The target is an SCP domain-containing protein from fabids.

Target sequence: MGFTRLYFPLSLFCFTGLVLTHVYAFPVRNPNQDFVDAHNAARAQVGVGPLSWNHTLAAYALKYANQQVTKNCEMEHSGGPYGENLAEGYGSMTGEEAVKFWLTEKQHYDYHSNSCVGDECLHYTQVVWRKSVHLGCARVKCHNGWMFVICSYYPPGNIEGQRPY

Starting minibinder sequence: QEERKLPMDSILLDHGIKDPEEKKEQLKAFKERLLEILEKYPGFKSEYKDEILEILDNNENLTEEQAKELNRLFRKFFKELREYKKENQ

Modelled complex:
């Protein structure tokens, strides 16, 4: 039951005969939209244009994620041509949670030196990588109960000698 | 093509689980995952294994600070594992 926007049931029809069962429609949340929205919120904070979802990258990400299901979410990059962020968590993990976890690395990115200081930052720099314009992600549960998340980026970010922004 | 760097692998601890029994299961799963890795790579020796196990074995629930520390220790553990795998496989 996902349909109309929340704003309609409350403000417009409070009269007799219109006392409907108020069915608030949340926007239909495409799980892929959680990934896109979280990326683009972070990119906006640093003045970088938005990513758009790409079906080729999403298919690539899903194919690789499905291979990890029988490998108990082995923590390895796919080795393909795209930029790539991975995340794992036990139980459930949403796309928004995965991206927020990657974004915790912002505190370690030093803009002036264009380097990671104190800890890793390359998940963050990929999320906000200006030249990356396409995104595709997948989220699968492995047989050991772990959730595996992969996002693929094109053009790939984290290029030696270049800046995210 | 210019050379790109890939980020280190990431494990998220305590992502939205609020039920105490589910948190206890999460901690058990982290320990089982650690032990599986050590069994798969018997020559691998981690500087952080004992500290990770101490946290996992002595707590049924973690504070927010303990969860952050555990995540930090797992990042270091996986960094060591990646270097070991490069050198040995």

Every structure and every effect on binding described here was predicted by computation, not measured.

Round 1 swapped Lys79Arg in the binder's third helix, where the lysine had no steady contact with the target. Predicted binding was essentially unchanged. The arginine formed a salt bridge with target Glu120, but this apparently added little, and the starting design remained the running best.

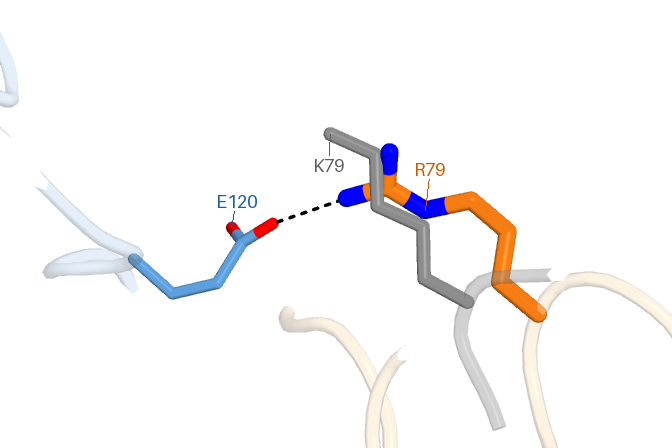
Lys79Arg beside target Glu120, with the old side chain in gray, the new one in orange and target residues in blue. Dashes in these pictures mark polar contacts in a single prediction; the text follows the consensus of the predictions, so the two can differ.

Round 2 tried Arg75Lys in the same helix. The arginine had lain against target Glu105 and formed a salt bridge with it. The modelled interaction stayed about as strong, and the swap was not kept. Lysine only grazed target Asp119, suggesting that the Glu105 bridge was dispensable or that small gains elsewhere offset its loss.

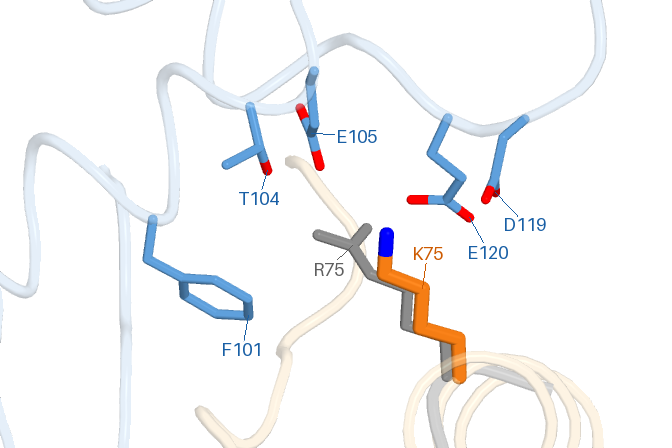
Arg75Lys near target Glu105, Asp119 and Glu120.

In round 3, Gln26Asn shortened a first-helix side chain that rested on target Tyr90. The calculation was indifferent, and Gln26 stayed. Asparagine scarcely reached the tyrosine, so that packing probably contributed little.

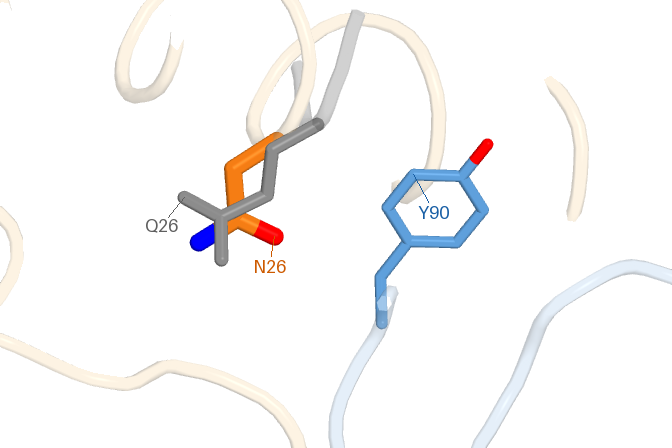
Gln26Asn beside target Tyr90.

Round 4 combined Phe30His with Lys79Arg. Phe30, in the first helix, had packed against target Trp146, while Lys79 had no lasting partner. Predicted binding was improved, and the pair entered the running best. Histidine kept the tryptophan contact, Arg79 bridged to target Glu120, and binder Gln26 gained a hydrogen bond to the backbone of target Tyr90. Since Lys79Arg alone had been neutral, the smaller, more polar ring probably mattered, either by itself or together with the arginine.

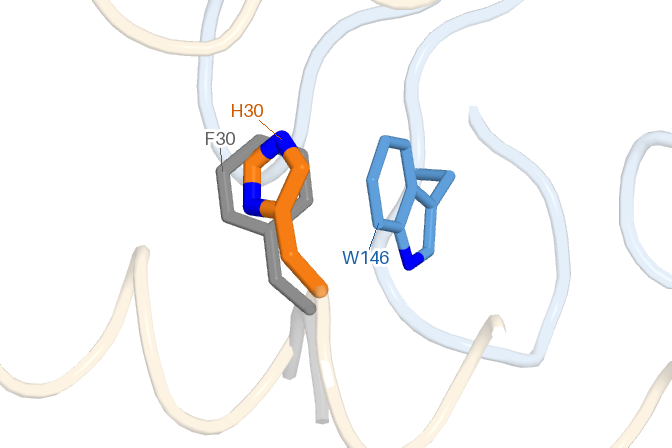
Phe30His beside target Trp146.

Round 5 made Lys5Ser in the binder's N-terminal loop. The lysine had packed on target Leu122 and Glu160, formed a salt bridge with Glu160, and shared a backbone hydrogen bond with Asn158. The swap was computed to be unfavorable and was dropped. Serine kept the backbone bond and hydrogen-bonded to Glu160, but probably could not replace the longer side chain's packing and charge.

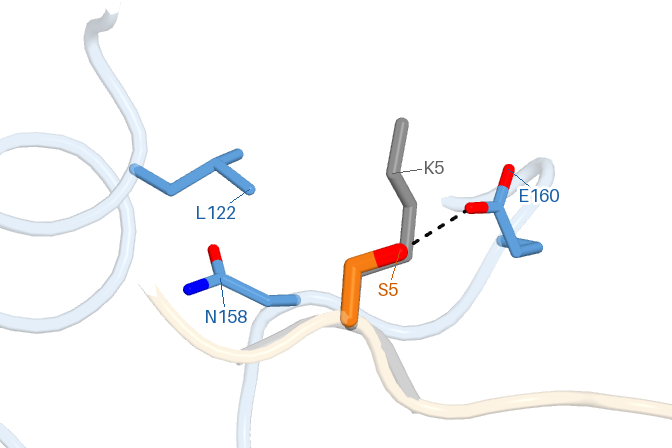
Lys5Ser among target Leu122, Asn158 and Glu160.

Round 6 brought together Glu2Tyr, Tyr41Phe and Arg75Pro. In the running best, loop residue Glu2 touched target Ile159 and hydrogen-bonded to Gln162, and Tyr41, in another loop, hydrogen-bonded to target Glu74. Arg75 bridged to target Asp119 and lay against Glu120. The modelled interaction got weaker, so none was kept. Tyr2 retained only the Ile159 contact, while Phe41 and Pro75 had no steady partners. Lost polar bonds or a helix disturbed by proline could each have contributed.

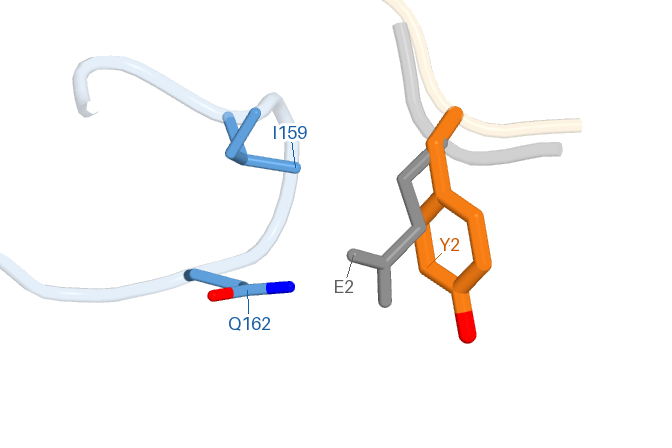
Glu2Tyr near target Ile159 and Gln162.

Round 7 tested Glu3Trp, Pro7Tyr and Lys85His. In the N-terminal loop, Glu3 had shared a backbone hydrogen bond with target Glu160, and Pro7 had packed on target Leu122 and His123, its backbone bonding to His77. Lys85, in the third helix, had formed salt bridges with target Glu74 and Glu76. The calculation disfavored the set, which was discarded. The binder shifted on the target, with Trp3 meeting target Pro156, Tyr7 lying on His77 and Leu86, and His85 losing its partners. Bulky rings may have displaced the loop, though the lost salt bridges could also have mattered.

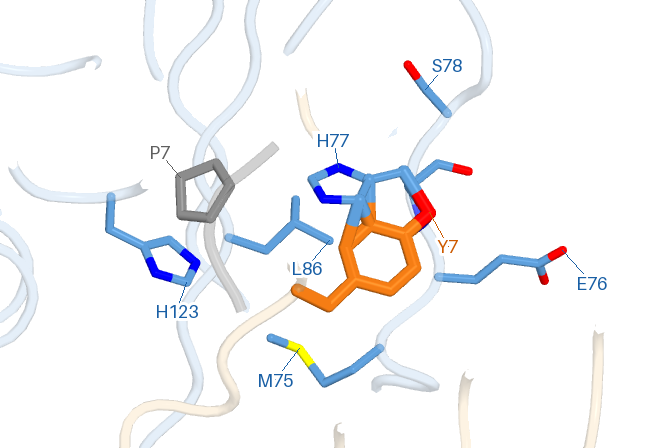
Pro7Tyr near target His77, Leu86 and His123, with the old binder laid onto the new pose.

In round 8 the swap was Arg33Lys, in the first helix. The arginine had bridged to target Glu88, packed on Trp146 and hydrogen-bonded to the Cys73 backbone. Predicted binding held level, and the running best stood. Lysine preserved these contacts and added a bond to the backbone of target Asn72, so either long, positive side chain seemed to fit.

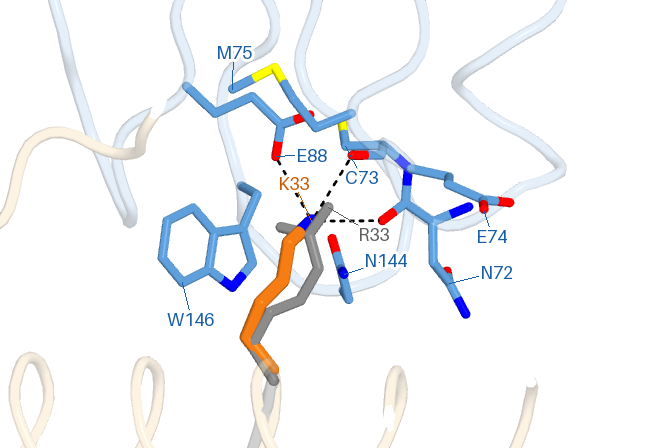
Arg33Lys among target Asn72, Cys73, Glu88 and Trp146.

Round 9 joined Leu6Ile and Leu12Phe, both in the N-terminal loop, with Arg33Lys. Leu6 had rested on target His77, and Leu12 on target Met93 and Phe101, with a backbone bond to Glu88. Arg33 had its contacts with target Cys73, Glu88 and Trp146. The combination was predicted to boost binding and became the running best. Ile6 stayed on His77, Phe12 kept its predecessor's contacts and also covered target Gly89, and Lys33 behaved as before. Binder Asp9 gained contacts, including a hydrogen bond to target His123, while binder His15 lost its own. With Arg33Lys neutral alone, a better-seated loop was a plausible cause, but neither loop swap could be credited separately.

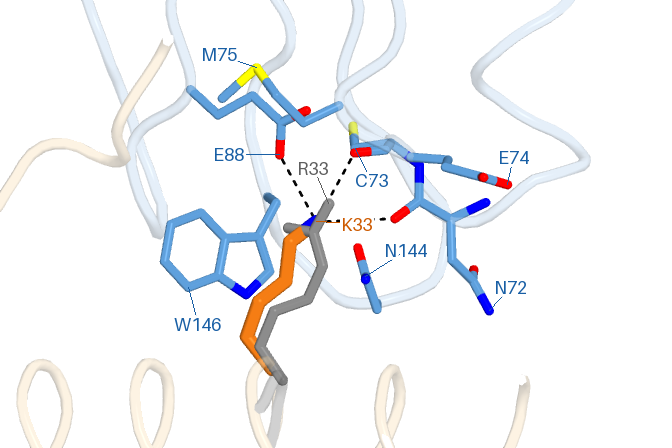
Arg33Lys with target Asn72, Cys73, Glu88 and Trp146.

Round 10 introduced Ile6Val, Met8Asn and Lys85Ala. Ile6 had touched target His77, Met8 had lain against target Glu120, and Lys85 had paired with target Glu74 and Glu76. Predicted binding was reduced, and the swaps were set aside. Val6 and Asn8 kept the same partners, but Ala85 had none. Losing the charge pairs was a possible cause, as was thinner packing from the smaller loop residues.

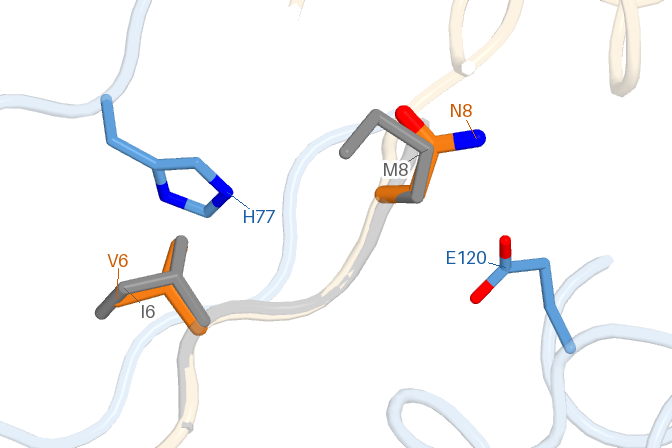
Met8Asn and Ile6Val near target Glu120 and His77.

Round 11 paired Pro7Leu with Gln26Tyr. The proline had sat on target Leu122 and His123 with a backbone bond to His77, and the glutamine had bonded to the backbone of target Tyr90. This pair was computed to be unfavorable and was not adopted. Leu7 touched only His77, and Tyr26 packed on Tyr90 without the hydrogen bond. The loop may have missed proline's compact, rigid shape, although the tyrosine's effect could not be separated.

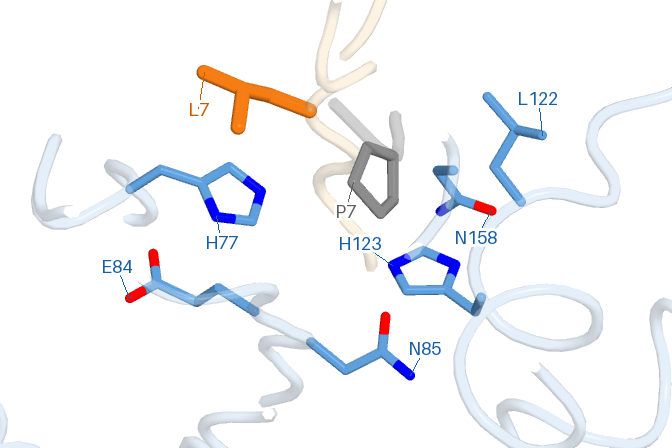
Pro7Leu near target His77, Leu122 and His123.

Round 12 changed only Glu36Ser, in the first helix, where the glutamate had hydrogen-bonded to target Asn72 and Asn144. The modelled interaction got stronger, and this design took over as the running best. Serine made no steady contact, and in the loop, Met8 gained a backbone bond to target Glu120 while Pro7 lost its bond to His77. The contacts did not readily explain the gain. Perhaps holding a negative charge near an acidic stretch of the target had cost more than its hydrogen bonds returned.

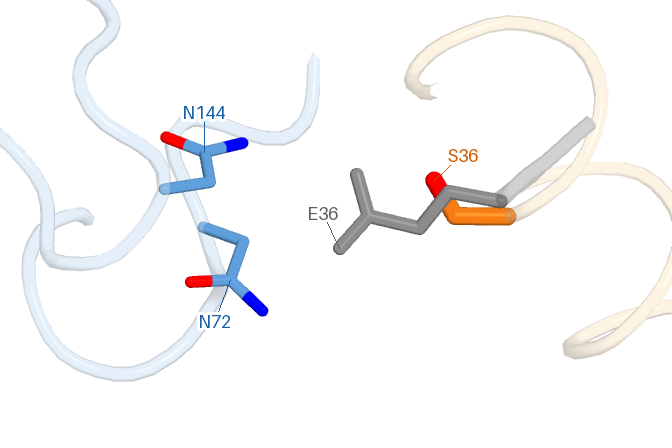
Glu36Ser near target Asn72 and Asn144.

Round 13 tried Pro7Ala with Lys33Arg. Pro7 had packed on target Leu122 and His123, and Lys33 had engaged target Glu88, Trp146 and the backbones of Asn72 and Cys73. The pair was predicted to diminish binding and was left behind. Ala7 kept the packing and regained the bond to target His77, while Arg33 lost only the Asn72 bond. Arginine and lysine had been interchangeable earlier, so a more flexible loop was the likelier explanation, though unproven.

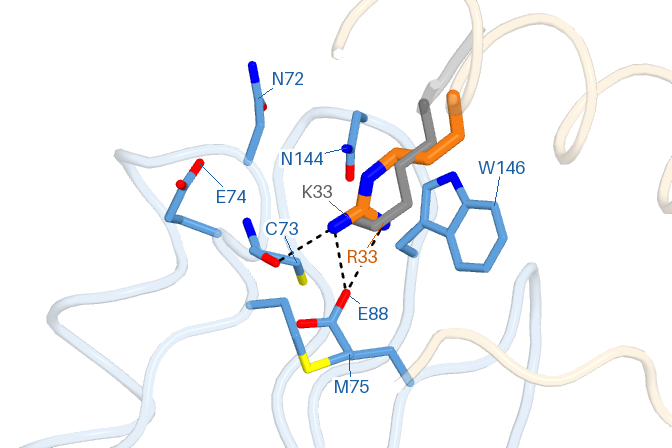
Lys33Arg among target Asn72, Cys73, Glu88 and Trp146.

Round 14 made Ile6Leu, Pro7Arg and Asp9Glu. Ile6 had rested on target His77 and Pro7 on target Leu122 and His123. Asp9 had packed on target Met75 and His77 and hydrogen-bonded to both histidines. Predicted binding was sharply reduced, and the running best was retained. Leu6 moved to Leu122, Arg7 reached target Glu84, His77 and the Gly80 and Tyr82 backbones, and Glu9 lost the hydrogen bonds. Binder Arg4 lost its bond to Gly80, and Lys5 its bridge to target Glu160. The arginine's new contacts apparently could not repay this rearrangement of the loop.

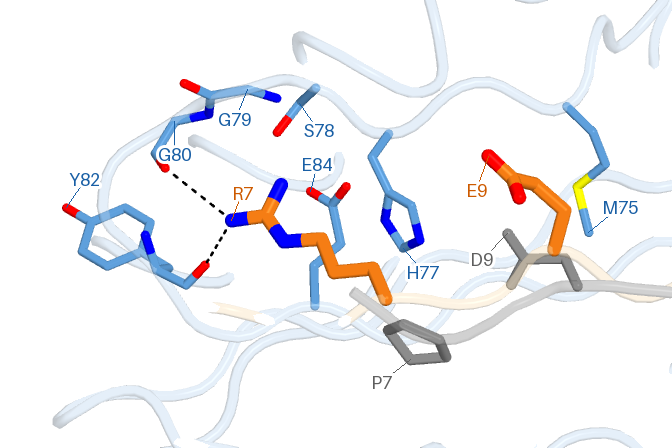
Pro7Arg and Asp9Glu near target Met75, His77, Gly80, Tyr82 and Glu84.

Round 15 combined Gln1Val, Ile6Leu and Ile11Met in the same loop. Gln1 had only brushed target Ile159 and Glu160, Ile6 had lain on His77, and Ile11 on Trp146. The calculation strongly disfavored the set, and it was not kept. Val1 had no steady partner, Leu6 stayed on His77, and Met11 touched target Glu88 as well as Trp146. Binder Phe12 lost its contact with target Gly89, and Met8 its bond to Glu120. These modest changes hardly explained so large a drop, though the beta-branched isoleucines may have helped hold the loop extended.

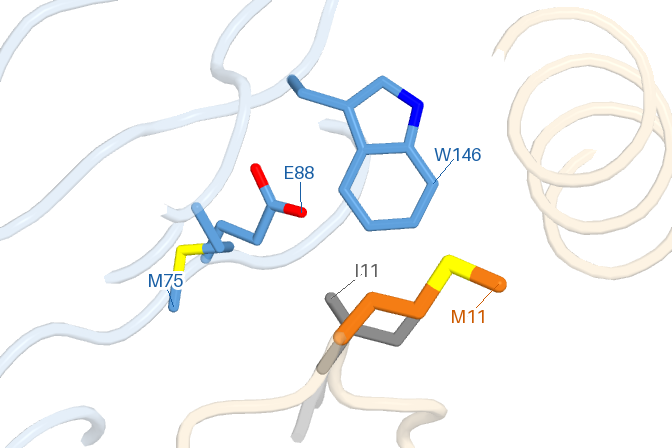
Ile11Met near target Met75, Glu88 and Trp146.

The best design overall came from round 12 and carried Leu6Ile, Leu12Phe, Phe30His, Arg33Lys, Glu36Ser and Lys79Arg. Its predicted binding was greatly improved over the start, and its interface was modelled with confidence.

Final sequence: QEERKIPMDSIFLDHGIKDPEEKKEQLKAHKEKLLSILEKYPGFKSEYKDEILEILDNNENLTEEQAKELNRLFRKFFRELREYKKENQ

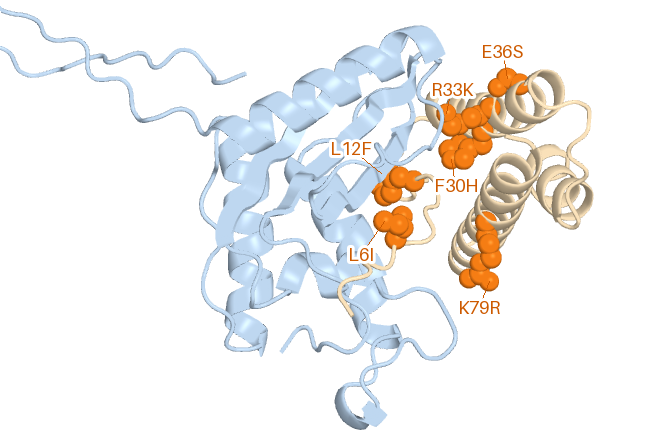
The final complex, with the target in pale blue, the binder in pale orange and side chains that differ from the start as orange spheres.

The predictions favored a binder whose N-terminal loop lay along the target, fastened by backbone hydrogen bonds to target Glu160, Asn158, Glu120 and Glu88. The preferred loop had a long, positive side chain at position 5 for target Glu160, proline at 7 against Leu122 and His123, and a short acid at 9 for His77 and His123. It also had isoleucines at 6 and 11 and an aromatic ring at 12 over target Met93 and Phe101. Apart from Lys5, these preferences rested on combined swaps.

From the helices, the calculation favored histidine at 30 against target Trp146, lysine or arginine at 33 for Glu88, and a small, neutral residue at 36. Positive residues at 40, 75 and 85 complemented the target's acidic surface, although adding a salt bridge did not in itself improve predicted binding. The changes to avoid were shortening Lys5, placing glutamate at 36 and, on less direct evidence, replacing Pro7, the loop isoleucines or Lys85.